User: The target is a bacterial HEPN domain-containing protein, and the binder is an antibody Fv.

Target: MKNEFLAKATENISAAELLFDNELYNASANRAYYAAFHAAIAALAAIGVETEAISHPAAQSQFNAELIHRRKIYPSRLKSYLSHLQEERNTADYKRDSVSKKVASRQLKKAKDFVETIVQEIEK

Starting design: VH: QITLKESGPTLVKPTQTLTLTCTFSGFSLSISQIGVSWIRQPPGKALEWLASINSEDIKIYNPSLKSRLTVTKDTSKNQVVLTMTNMDPVDTATYYCARVFMSPLGYWGQGTLVTVSS VL: DIQMTQSPSSLSTSVGDRVTITCRASQDIDFNLAWYQQKPGKAPKLLIYDADSLRSGVASRFSGSGSGTDFTFTISSLQPEDVATYFCQQYRPSQFTFGQGTKLEIK

A model of the two together, with the target as the first chain:
Amino acid sequence: MKNEFLAKATENISAAELLFDNELYNASANRAYYAAFHAAIAALAAIGVETEAISHPAAQSQFNAELIHRRKIYPSRLKSYLSHLQEERNTADYKRDSVSKKVASRQLKKAKDFVETIVQEIEK
Amino acid sequence: QITLKESGPTLVKPTQTLTLTCTFSGFSLSISQIGVSWIRQPPGKALEWLASINSEDIKIYNPSLKSRLTVTKDTSKNQVVLTMTNMDPVDTATYYCARVFMSPLGYWGQGTLVTVSS
Amino acid sequence: DIQMTQSPSSLSTSVGDRVTITCRASQDIDFNLAWYQQKPGKAPKLLIYDADSLRSGVASRFSGSGSGTDFTFTISSLQPEDVATYFCQQYRPSQFTFGQGTKLEIK
């Protein structure tokens, strides 16, 4: 589970970058969120939390509670990144407003930092 | 800990082919999008990127040098190999390998000086 | 092919001074810029990535800013150990291009 979701996370970063470079900002923001979401699942799997982390609310809650708050493995900025990424994915997918280039750029940057931080910790 | 080390000849004659091996530890090229890049630096000059290869065997080359470069990997040995043909004295440089993943070039080898002279 | 123009090429200043180095990209690279420190005989050390993100373990006096084509690297208060050459590098997919470098010295 850990390795499979790390692979999904890194693939989604590449997809988000490709979509951004082609000015497909809604799609880019969508992939940026899923990159971070899959990295969070991988981080939970790395400490043995696999079955309850698959739903979006459960994965986010468990990542924040177990890995940021309780174990203090990851910095608190990742909590806000995941929340902000999810908000912009919701805009891209479900709202009339489109994600701008500036917003998509910030989301991509957050997603890259999120995934990098988790990969570096897991490689320890 | 993540480490990389360059190995190969330190002296090459003009027209010969240079082969350098990057041996690394603390990471694997089995994780998607992790890669290794080759960079060189002539004495006292700027860094120049040569080539990169990633876990999916996607290879990218500096366009100005592409006809002279080949990069390959052996995932089981944690090695990446650079081959550069038709060496010339202007190719005298320190050659580095570095890991690339999200943030570029966060981990570098110590470098190996390759001198090209008659 | 994206070219990086770095300035100044050299800089001499005093301990405690604020240092500013700039890079300009020939094309929009968004936030895809890194700053490296290199001391003689050593490999480059990554200080700043994604234009303004400080790498873990790097001193807080180092910072970066900018996006698009214009980027700035700052040392808020120069220390003796900061004598080095500094390089910017762009990494918008799928090439790496480095600036020519800025040699930083203490008066």

Where is the site?

Advisor: It is mostly helical, drawing mainly on target residues 7–21 and 101–124. Numbering runs sequentially along each chain, not by an antibody scheme. All structures and outcomes here are computed, and none is confirmed by experiment. Each step is compared with the reference, the best design so far.

User: What do heavy-chain Q33Y and light-chain F31I do?

Advisor: The pair ranks far worse. In the reference, heavy-chain Gln33 hydrogen-bonds to target Ser14, and light-chain Phe31 lies against target Ser105, Leu108, Lys109 and Lys112. The variant cannot be placed reliably, so its contacts are unknown.

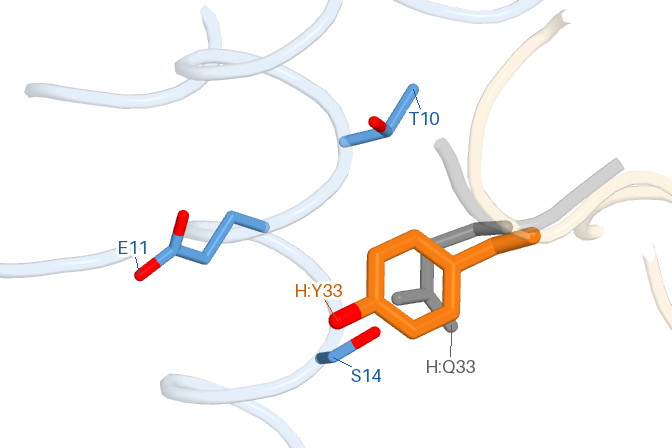
Heavy-chain Q33Y, old side chain gray and new orange, with target Thr10, Glu11 and Ser14 in blue. The close-ups each come from a single predicted structure, whose polar contacts are dashed; the discussion ignores those that don't recur across predictions.

User: And heavy-chain Q33H with light-chain D30R?

Advisor: They are predicted to diminish binding sharply. Light-chain Asp30 normally meets target Phe20 and Ser105. Arginine might be repelled by nearby target lysines, but there is no trustworthy pose, and Gln33 changes too.

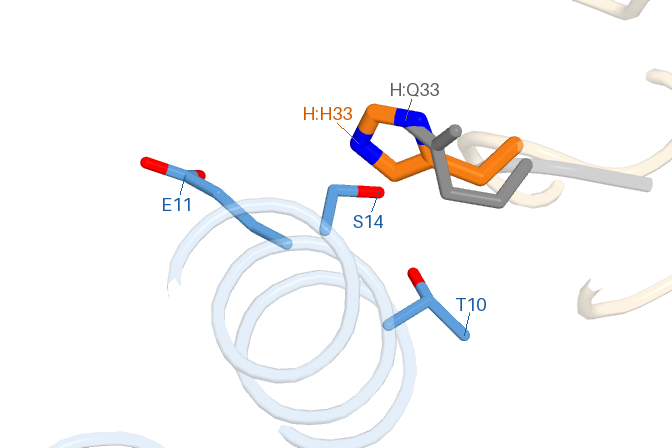
Heavy-chain Q33H beside target Thr10, Glu11 and Ser14.

User: Heavy-chain F101A with light-chain D30I?

Advisor: The ranking hardly moves. Alanine gives up phenylalanine's contacts with target Thr10 and Val119, while isoleucine keeps target Phe20 but loses the hydrogen bond to Ser105. The contacts don't explain why this costs so little.

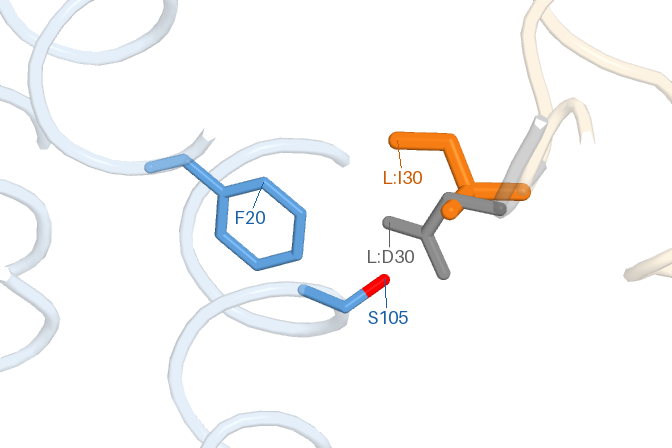
Light-chain D30I beside target Phe20 and Ser105.

User: Heavy-chain S32A and S103K?

Advisor: These rank about level. Ala32 hydrogen-bonds to target Thr10 through the backbone, needing no hydroxyl. Lys103 trades hydrogen bonds to target Glu116 for a salt bridge with Glu17.

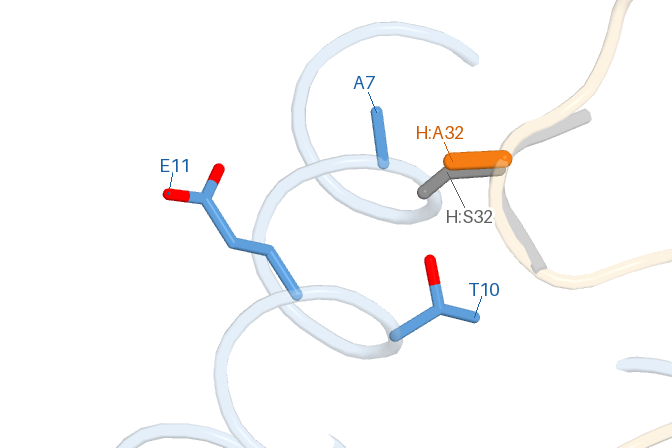
Heavy-chain S32A beside target Ala7, Thr10 and Glu11.

User: Heavy-chain S103R with light-chain D30I?

Advisor: This step is predicted to boost binding greatly and becomes the reference. Arg103 keeps serine's backbone hydrogen bond to target Glu116 and adds a salt bridge with Asp113, which may outweigh repulsion from target Arg77. Ile30 again touches target Phe20. Elsewhere, heavy-chain Ser28 and Ile31 reach target Glu123 as heavy-chain Arg99 loses it.

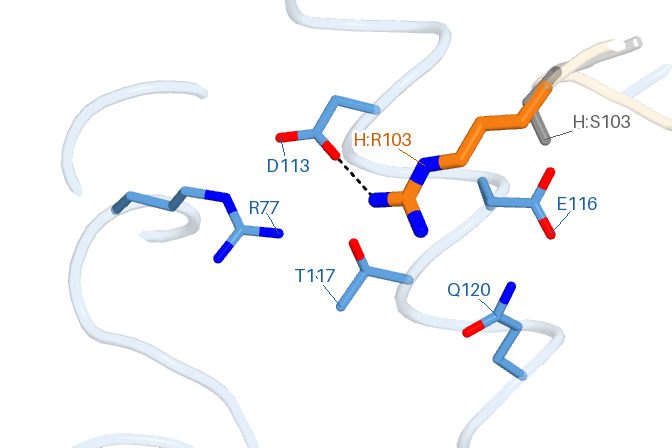
Heavy-chain S103R beside target Arg77, Asp113 and Glu116.

User: What about heavy-chain I31S, I60S and P104L, with light-chain I30D?

Advisor: The set ranks better and is carried forward. Asp30 retains target Phe20 and pairs its charge with Lys101. None of the new heavy-chain residues touches the target steadily, though Ile31 did. The pose shifts, heavy-chain Arg99 regains target Glu123, and heavy-chain Met102 gains a backbone hydrogen bond to target Lys112. No single replacement can take the credit.

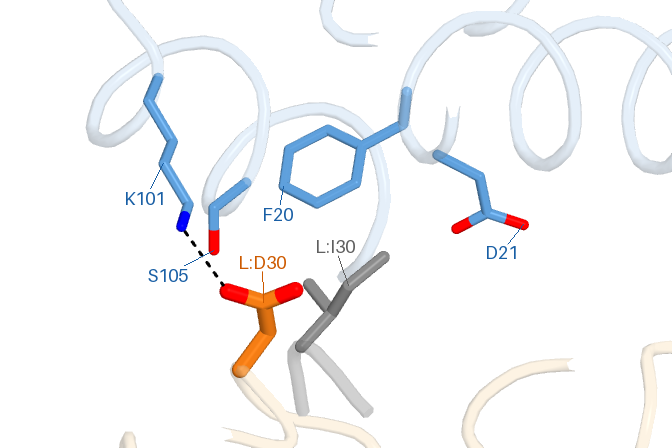
Light-chain I30D beside target Phe20 and Lys101.

User: Heavy-chain Q33R with light-chain D28Q, F31L and Y49H?

Advisor: That ranks far worse. Arg33 loses the hydrogen bond to target Ser14, Leu31 no longer reaches target Phe20 or Leu108, and His49 loses target Glu116 and the hydrogen bond to Asp113. Gln28 gives up only a glancing contact. Several losses probably add up.

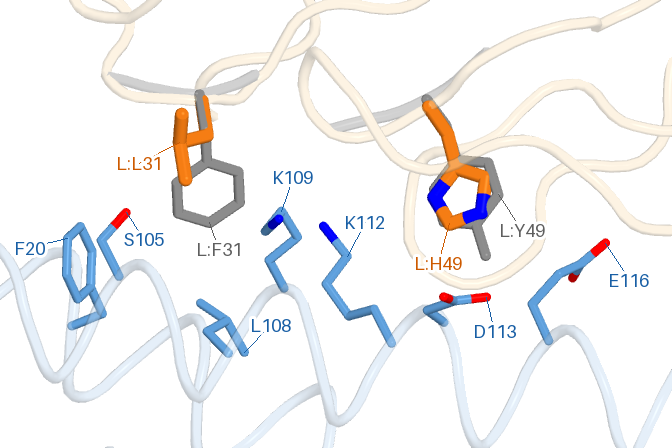
Light-chain F31L and Y49H beside target Phe20, Leu108, Asp113 and Glu116.

User: Light-chain D50A and D52W?

Advisor: Predicted binding diminishes greatly. The reference's Asp50 and Asp52 form salt bridges with target Lys112 and Lys109, respectively. Removing both charges is a plausible cause, although the variant yields no dependable pose.

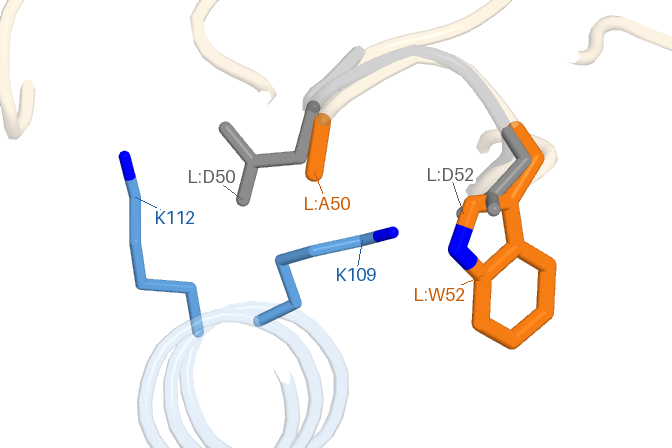
Light-chain D50A and D52W, overlaid on the reference pose, beside target Lys109 and Lys112.

User: Heavy-chain F101L with light-chain Y49F?

Advisor: This ranks better, giving a new reference. Leu101 keeps the contacts with target Thr10 and Val119. Phe49, in the framework, loses tyrosine's hydrogen bond to target Asp113 but lies against Lys112 as well as Asp113 and Glu116. Its ring may suit their side-chain carbons, though either replacement could be responsible.

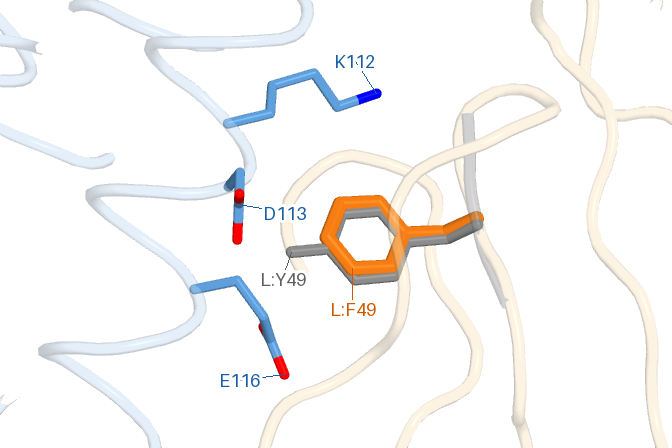
Light-chain Y49F beside target Lys112, Asp113 and Glu116.

User: Light-chain D28P, D30Y, F31N and L54Q?

Advisor: Together they are predicted to diminish binding markedly. Asn31 merely grazes target Lys109, where phenylalanine covers a broad patch. Tyr30 gains a hydrogen bond to target Ser105 but forfeits the Lys101 salt bridge. Light-chain positions 28 and 54 have little contact either way.

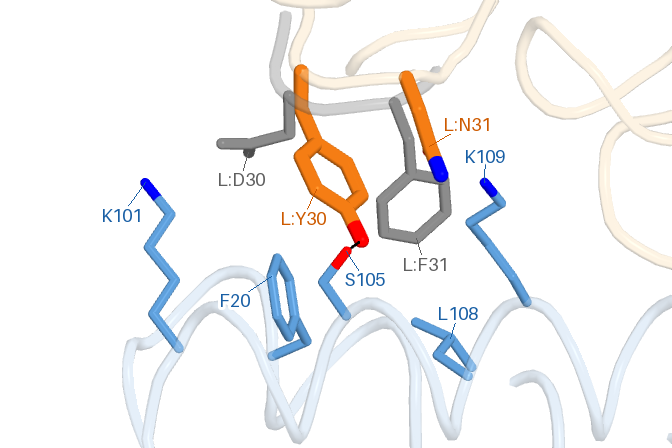
Light-chain F31N and D30Y beside target Phe20, Lys101, Ser105 and Lys109.

User: Heavy-chain S32A with light-chain F49Y?

Advisor: The ranking is essentially unchanged. Ala32 adds contact with target Ala7, perhaps offsetting losses: Tyr49 leaves target Lys112, and heavy-chain Gln33 loses its hydrogen bond to target Ser14.

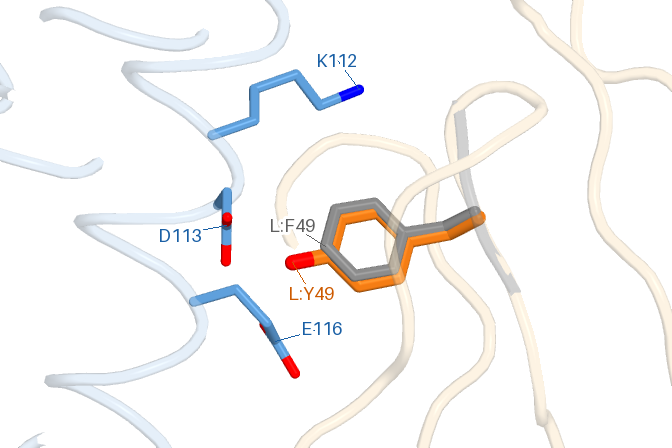
Light-chain F49Y beside target Lys112, Asp113 and Glu116.

User: Heavy-chain L101S with light-chain R55H?

Advisor: This variant ranks far worse. Ser101 loses target Val119 and only brushes Thr10. His55 replaces a salt bridge to target Glu116 with hydrogen bonds to Glu116 and Gln120. Since alanine at heavy-chain 101 is tolerated in an earlier pair, the lost charge may matter more, but the backgrounds differ.

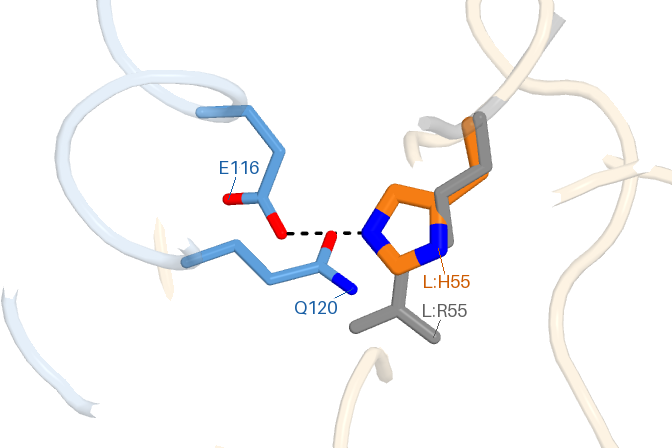
Light-chain R55H beside target Glu116 and Gln120.

User: Heavy-chain R103K with light-chain P93T?

Advisor: Predicted binding stays about the same. In the current reference, Arg103 pairs with target Glu17 and Asp21; lysine keeps only Glu17. Thr93 loses proline's contact with target Asp21, but light-chain Arg92 forms a salt bridge there, possibly compensating.

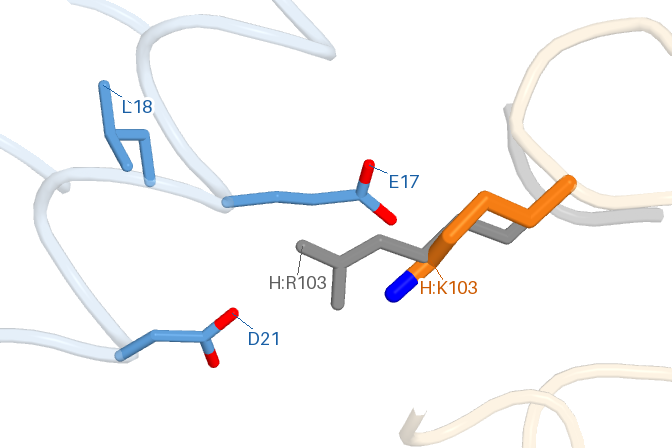
Heavy-chain R103K beside target Glu17, Leu18 and Asp21.

User: Light-chain F31D and P93N?

Advisor: They rank worse. Asp31 gains a hydrogen bond to target Ser105 and a salt bridge with Lys109 but abandons Phe20 and Leu108, while Asn93 loses target Asp21. Polar bonds seem a poor substitute for the ring's hydrophobic contact.

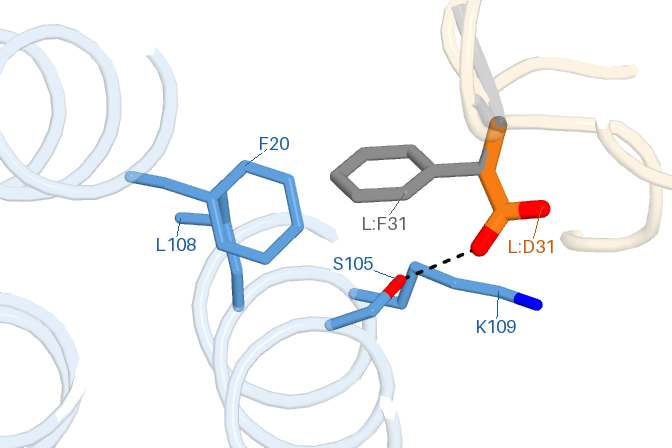
Light-chain F31D beside target Phe20, Ser105, Leu108 and Lys109.

User: Light-chain F49Y and P93T?

Advisor: This pair is predicted to diminish binding. Tyr49 hydrogen-bonds to target Asp113 but leaves Lys112, Thr93 loses target Asp21, and light-chain Phe31 slips off target Phe20. Each replacement also appears in a neutral step, so neither is clearly to blame alone.

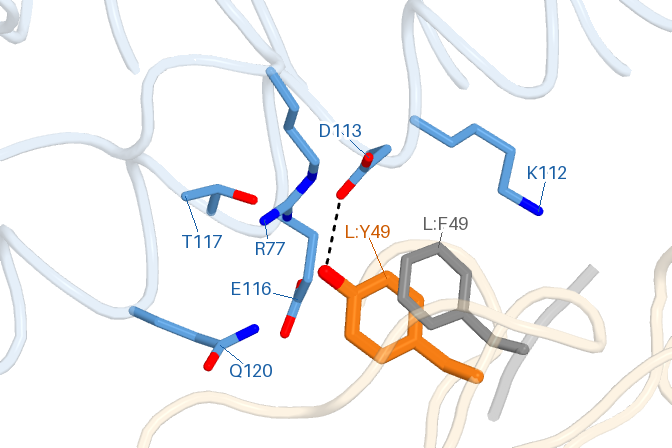
Light-chain F49Y beside target Lys112, Asp113 and Glu116.

User: Heavy-chain Q33N with light-chain P93R?

Advisor: It is roughly a tie, so the reference stays. The shorter Asn33 still touches target Glu11 and Ser14 but loses Thr10 and the Ser14 hydrogen bond. Arg93 hydrogen-bonds to the backbone of target Asp21, and light-chain Asp28 pairs with target Lys101, which may balance that.

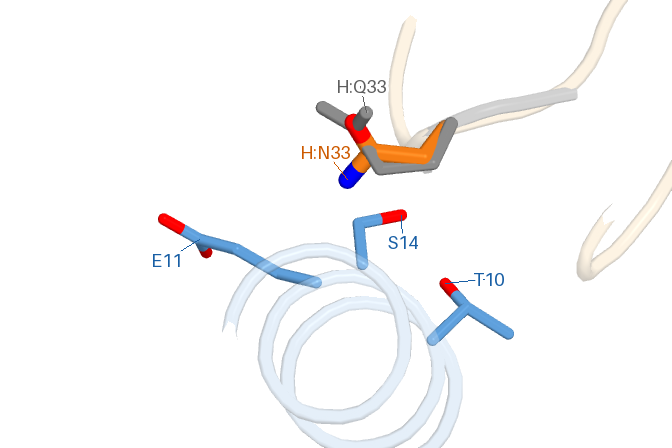
Heavy-chain Q33N beside target Thr10, Glu11 and Ser14.

User: Which design ranks best overall?

Advisor: The one carrying heavy-chain I31S, I60S, F101L, S103R and P104L with light-chain Y49F. It ranks far better than the start, and its interface is predicted with confidence.

Sequence: VH: QITLKESGPTLVKPTQTLTLTCTFSGFSLSSSQIGVSWIRQPPGKALEWLASINSEDIKSYNPSLKSRLTVTKDTSKNQVVLTMTNMDPVDTATYYCARVLMRLLGYWGQGTLVTVSS VL: DIQMTQSPSSLSTSVGDRVTITCRASQDIDFNLAWYQQKPGKAPKLLIFDADSLRSGVASRFSGSGSGTDFTFTISSLQPEDVATYFCQQYRPSQFTFGQGTKLEIK

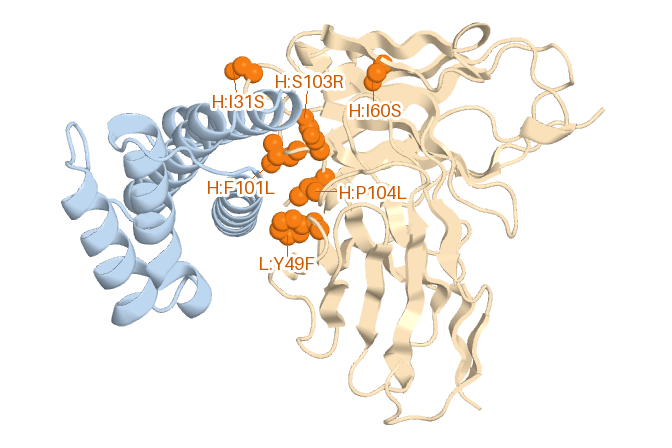
The whole complex, target pale blue and binder pale orange, with side chains that differ from the start as orange spheres.

User: What does this target want from a binder?

Advisor: The predictions favor hydrophobic contact flanked by matched charges, though grouped replacements make each preference an inference. On the light chain, that means phenylalanine at 31 against target Phe20 and Leu108, and probably at 49 against Lys112. Light-chain aspartates at 30, 50 and 52 face target Lys101, Lys112 and Lys109, and light-chain Arg55 faces target Glu116.

On the heavy chain, they favor an amide at 33 near target Ser14, leucine at 101 against Thr10 and Val119, and methionine at 102 against Ile13 and Val115. Long positive side chains at 99 and 103 meet target Glu123 and Glu17.

Heavy-chain 32 tolerates alanine. The changes to avoid are those found in poorly ranked variants: aromatic residues or arginine at heavy-chain 33, smaller or polar residues at light-chain 31, and loss of charge at light-chain 50, 52 and 55.